Engineer: What surface does this nanobody cover?

Analyst: A patch of streptothricin hydrolase made mostly of loops, with some strand and helix. Both the structures and the binding verdicts here come from computation, not measurement.

Engineer: The target sequence is MTETAIEIAPDSALIVIDVQKGFDDASFWGPRNNPAAEENIAALMDAWRESGRPVVLVQHASLRTGSVLAPDRPGYALKDFVEERRHDAPLITKTVNSAFYGTPDLAAWLTARGIGQLVVVGIQTNMCVETTARMAGNLGYDVLVPLDATHTFDLAGPAGLSLTADELATATAVNLQGGGFARVVTTAGLLSAAGTAVGA

The starting nanobody is QVQLQESGGGLVQAGGSLRLSCAASGSIPSNAVMGWYRQAPGKEREFVAAISFIGIAQYADSVKGRFTISRDNAKNTVYLQMNSLKPEDTAVYYCAVIDLGTDAKYYWGQGTQVTVSS

Numbering runs sequentially along each chain, with no antibody scheme. Where does the nanobody touch?

Analyst: Its CDR2 lies against the target's Thr95, Val96 and Tyr101, and CDR3 against Ala61, Pro71, Asp72, Tyr76, Arg86 and Thr93. CDR1 meets Thr103, and the framework meets Leu63.

Engineer: Each step swaps nanobody residues in the incumbent, the best design so far. What about asparagine 31 to proline, isoleucine 56 to tyrosine and threonine 102 to serine?

Analyst: Predicted affinity decreases. Pro31 still touches the target's Thr103, but Tyr56 keeps Val96 while losing Tyr101. Ser102 trades a hydrogen bond with the target's Arg86 for a backbone bond to Gln59. No swap can be singled out.

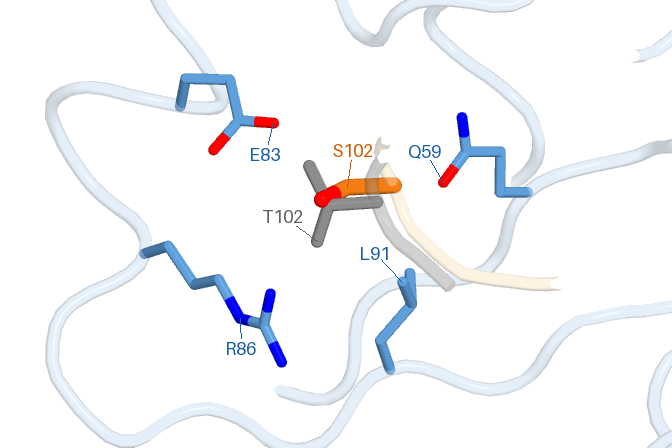
Threonine 102 to serine near the target's Gln59 and Arg86, with the old side chain gray, the new orange and target residues blue. The close-ups each come from a single predicted structure, whose polar contacts are dashed; the discussion ignores those that don't recur across predictions.

Engineer: Glutamine 58 to leucine, threonine 102 to valine and alanine 104 to valine?

Analyst: A large decrease in predicted affinity, with no reliable docking. Gln58 in CDR2 hydrogen-bonds to the target's Thr95, including its backbone, and Thr102 to Arg86. Hydrocarbon side chains cannot replace those bonds, which may contribute.

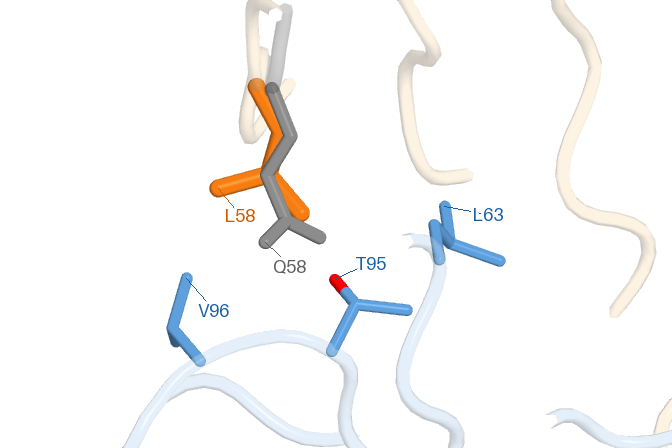
Glutamine 58 to leucine beside the target's Thr95 and Val96.

Engineer: Leucine 100 to methionine alone?

Analyst: Predicted affinity decreases. This CDR3 residue keeps the target's Ala61 and Thr93 but loses Pro71 and its backbone bond to Tyr76. Branched leucine may fit better than a flexible, straight chain.

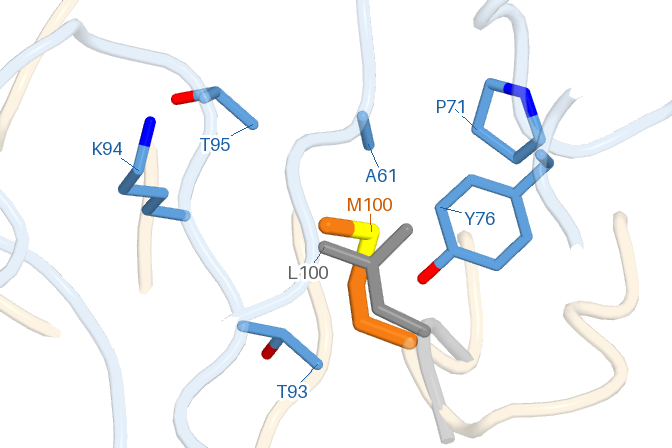
Leucine 100 to methionine among the target's Ala61, Pro71 and Thr93.

Engineer: Isoleucine 56 to leucine, with leucine 100 and alanine 104 each to glycine?

Analyst: Predicted affinity decreases sharply, and no convincing complex emerges. The glycines remove side chains that rest on the target's Pro71 and probably loosen CDR3, though the CDR2 swap could also matter.

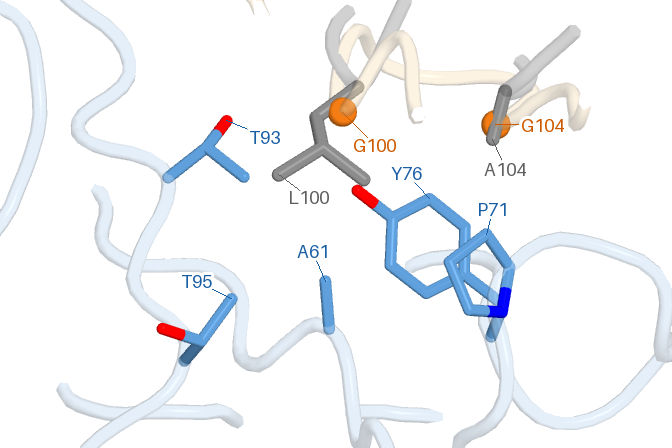
Leucine 100 and alanine 104 to glycine near the target's Pro71 and Tyr76.

Engineer: Asparagine 31 to aspartate, threonine 102 to tyrosine and aspartate 103 to threonine?

Analyst: Predicted affinity increases, making this the incumbent. Tyr102 replaces the hydrogen bond to the target's Arg86 with packing against Leu78, Arg86 and Leu91, plus a backbone bond to Gln59. A ring suits leucines and arginine's hydrocarbon stem, but the swaps share the credit. The nanobody's Asp31 retains its contact, its Thr103 makes no lasting one, and Leu100 loses its bond to the target's Tyr76.

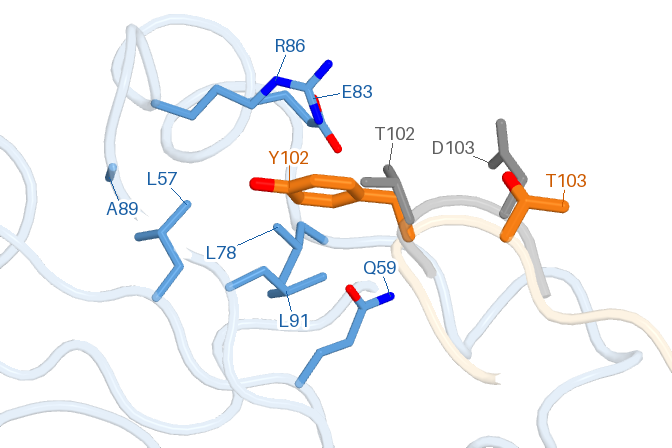
Threonine 102 to tyrosine and aspartate 103 to threonine, with the target's Leu78, Arg86 and Leu91.

Engineer: Glycine 101 to serine?

Analyst: That decreases predicted affinity greatly. Gly101 bonds through its backbone to the target's Tyr76, which serine only grazes. Leu100 regains that bond, but Tyr102 loses the target's Arg86 and Leu91. Glycine probably permits a backbone shape that seats the neighboring ring.

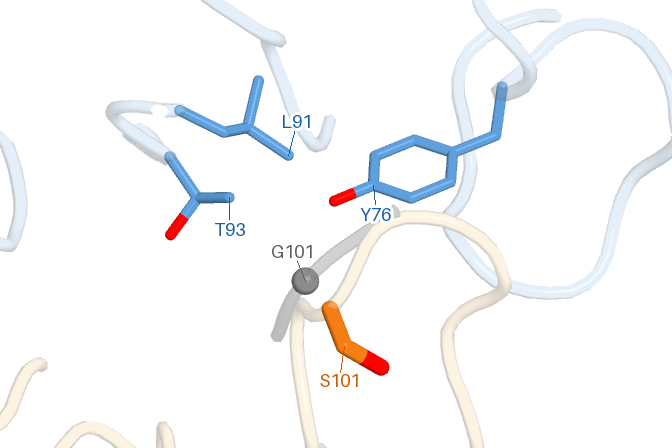
Glycine 101 to serine beside the target's Tyr76.

Engineer: Leucine 100 to histidine, tyrosine 102 to threonine and threonine 103 to valine?

Analyst: The decrease in predicted affinity is large. His100 hydrogen-bonds to the target's Tyr76 and Thr93 but leaves Ala61 and Pro71. Thr102 makes only glancing contact, Val103 nothing steady, and Gln58 loosens its hold on the target's Thr95. New bonds, including some to the target's Leu63 and Arg64, apparently cannot compensate.

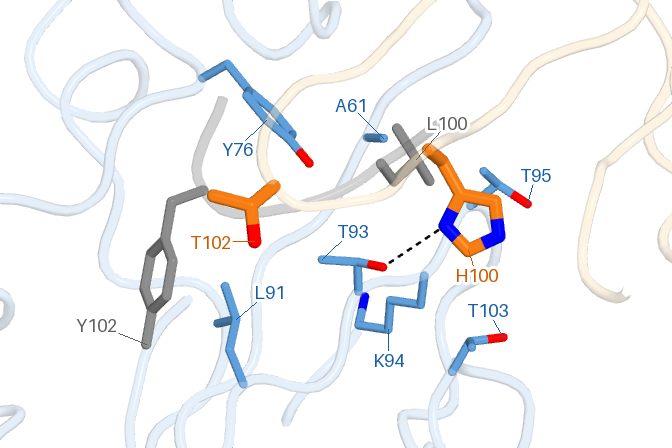
Leucine 100 to histidine and tyrosine 102 to threonine near the target's Leu91 and Thr93.

Engineer: Valine 33 to aspartate, isoleucine 54 to leucine and tyrosine 102 to histidine?

Analyst: Predicted affinity decreases steeply, with no dependable placement. Asp33 puts charge where valine brushes the target's Thr95, and His102 offers the target's leucines a smaller, more polar ring. Either could hurt, as could reshaping Ile54.

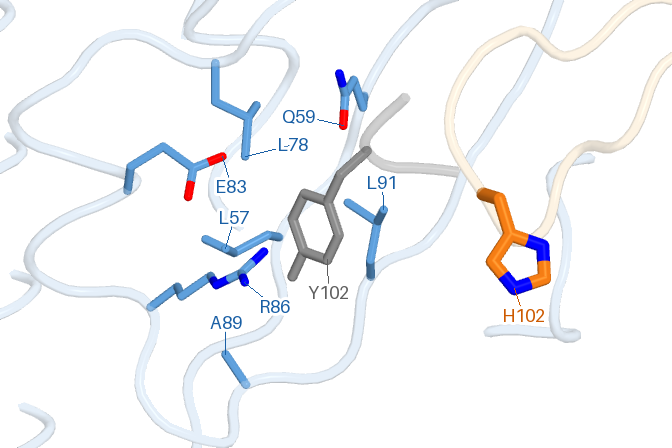
Tyrosine 102 to histidine, overlaid on the earlier pose, near the target's Leu78 and Leu91.

Engineer: Isoleucine 54 to glutamate, tyrosine 102 to phenylalanine and tyrosine 106 to glutamate?

Analyst: Predicted affinity decreases heavily, and the docking is uncertain. Glu106 could repel the target's Asp72, while Glu54 replaces a nonpolar contact with its Tyr101. Phenylalanine's missing hydroxyl cannot be judged separately.

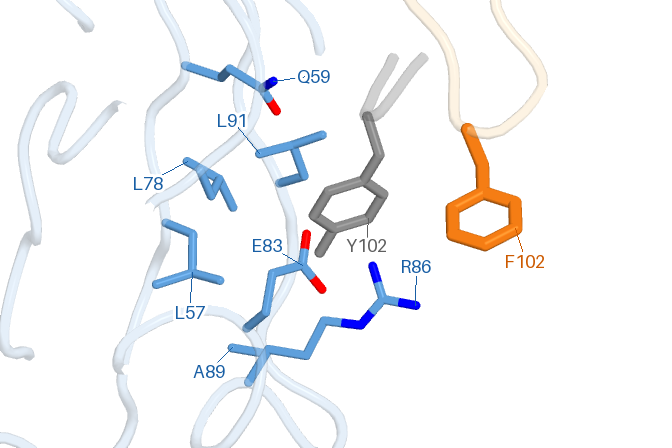
Tyrosine 102 to phenylalanine, overlaid on the earlier pose, near the target's Glu83 and Arg86.

Engineer: Leucine 100 to tyrosine, tyrosine 102 to leucine and tyrosine 106 to threonine?

Analyst: Another large decrease in predicted affinity, without a trustworthy structure. Position 100 grows beside the target's Ala61 and Thr93 while the other two lose their rings, so crowding and lost packing are both plausible.

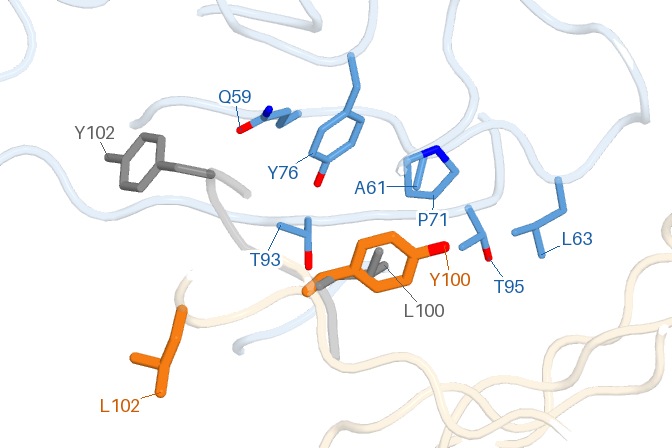
Tyrosine 102 to leucine and leucine 100 to tyrosine, overlaid on the earlier pose, with the target's Gln59, Ala61 and Thr93.

Engineer: Serine 52 to threonine?

Analyst: Predicted affinity holds about level, so the incumbent stays. This CDR2 serine has no stable contact, and threonine only skims the target's Thr95. The extra methyl seems merely tolerated.

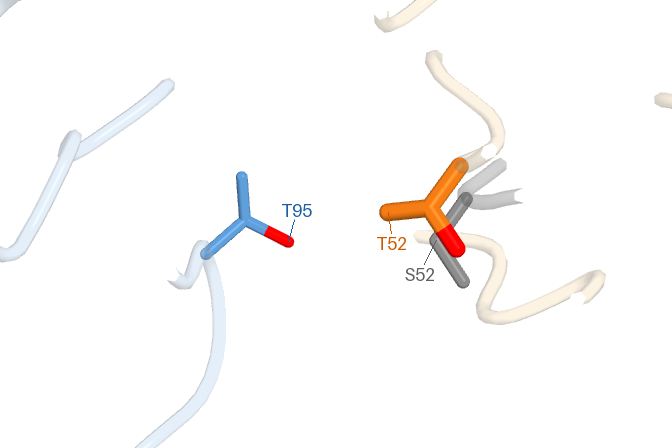
Serine 52 to threonine beside the target's Thr95.

Engineer: Glutamine 58 to leucine, tyrosine 102 to tryptophan and tyrosine 106 to proline?

Analyst: Predicted affinity decreases markedly, leaving no credible binding arrangement. Leucine again cannot supply the side-chain bonds to the target's Thr95, but tryptophan's bulk or proline's rigid backbone could also be responsible.

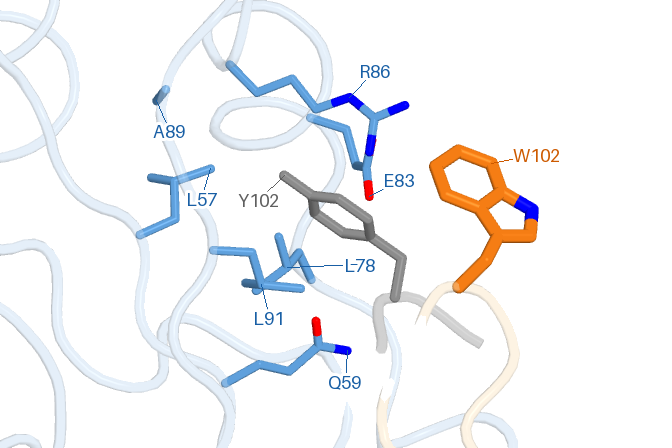
Tyrosine 102 to tryptophan, overlaid on the earlier pose, near the target's Leu78, Arg86 and Leu91.

Engineer: Aspartate 31 to threonine, leucine 100 to glycine and glycine 101 to asparagine?

Analyst: Predicted affinity decreases by a wide margin, and the pose is unresolved. The nanobody loses the leucine that meets the target's Ala61 and Thr93, along with the glycine that already proved sensitive. Both are suspects.

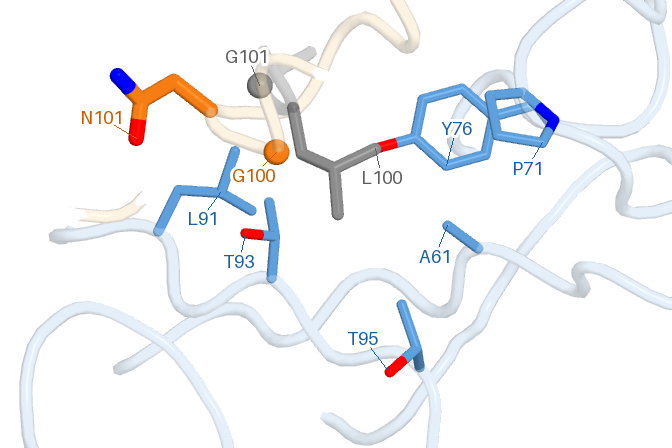
Leucine 100 to glycine and glycine 101 to asparagine, overlaid on the earlier pose, near the target's Tyr76 and Thr93.

Engineer: Leucine 100 to phenylalanine, tyrosine 102 to valine and tyrosine 106 to phenylalanine?

Analyst: This decreases predicted affinity substantially. Phe100 keeps leucine's partners and adds the target's Thr95, but Val102 exchanges Leu78, Arg86 and Leu91 for Glu83, and Phe106 loses Asp72. Farther away, Ile56 leaves the target's Val96 and Phe47 loses its backbone bond to Thr65, suggesting a wider shift.

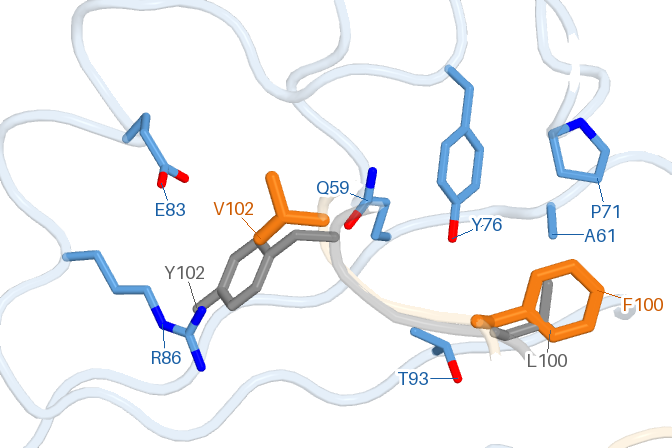
Tyrosine 102 to valine and leucine 100 to phenylalanine, with the target's Ala61, Glu83 and Thr93.

Engineer: Tyrosine 106 to isoleucine?

Analyst: Predicted affinity increases, and this becomes the incumbent. Ile106 in CDR3 touches the target's Pro71 and Asp72 just as tyrosine does, while Leu100 loses Pro71, so that contact is evidently dispensable. The contacts do not explain the gain, though a compact nonpolar chain may suit the proline.

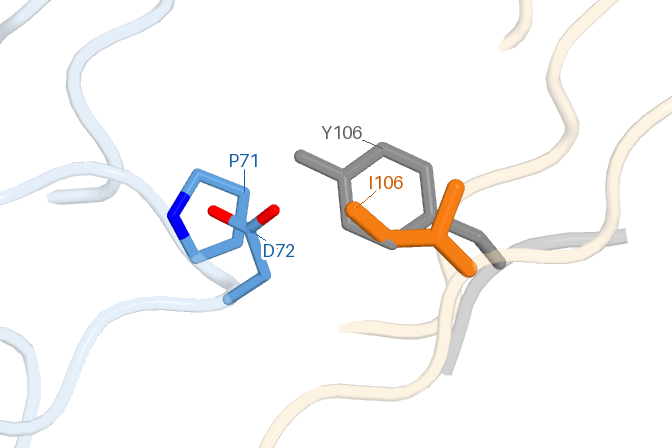
Tyrosine 106 to isoleucine against the target's Pro71 and Asp72.

Engineer: Tyrosine 102 to serine?

Analyst: A decrease in predicted affinity follows. Serine keeps the backbone bond to the target's Gln59 but loses Leu78, Arg86 and Leu91. This lone swap suggests that tyrosine's side-chain packing itself contributes.

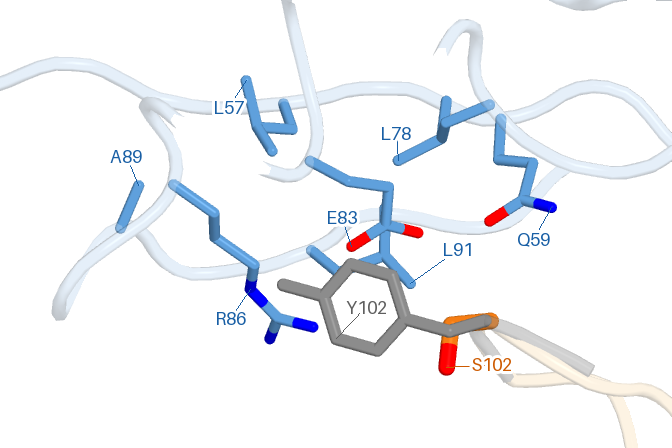
Tyrosine 102 to serine near the target's Gln59, Leu78, Arg86 and Leu91.

Engineer: Proline 29 to arginine, phenylalanine 53 to serine and aspartate 99 to glutamate?

Analyst: Predicted affinity increases, so these swaps join the incumbent. Ser53 in CDR2 comes into faint contact with the target's Thr103, while positions 29 and 99 have no consistent partner before or after. The contacts leave this gain unexplained.

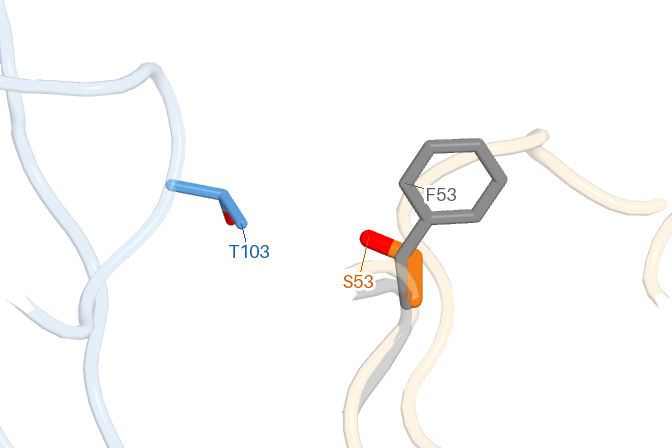
Phenylalanine 53 to serine near the target's Thr103.

Engineer: Which design comes out best?

Analyst: That one, with a confidently modelled interface and predicted affinity far above the start. It carries Arg29, Asp31, Ser53, Glu99, Tyr102, Thr103 and Ile106.

Its sequence is QVQLQESGGGLVQAGGSLRLSCAASGSIRSDAVMGWYRQAPGKEREFVAAISSIGIAQYADSVKGRFTISRDNAKNTVYLQMNSLKPEDTAVYYCAVIELGYTAKIYWGQGTQVTVSS

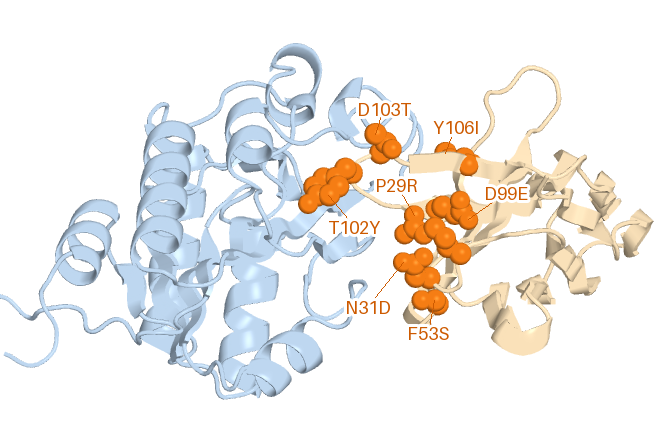
The final complex, with the target pale blue, the nanobody pale orange and side chains that differ from the start as orange spheres.

Engineer: What does this target want from a binder?

Analyst: In CDR3, the predictions favor leucine at 100 against the target's Ala61 and Thr93, glycine at 101 bonding to Tyr76, and tyrosine at 102 across Leu78, Arg86 and Leu91. Isoleucine at 106 joins the nanobody's Ile98 and Ala104 around the target's Pro71.

The best model also keeps polar Gln58 on the target's Thr95, nonpolar Ile56 on Val96 and Tyr101, and framework Phe47 on Leu63, although none is tested alone.

The predictions discourage methionine at 100, a side chain at 101 and shrinking 102. Removing the hydrogen-bonding group at 58 or adding acids at 54 and 106 also looks risky, but that evidence comes only from combined swaps.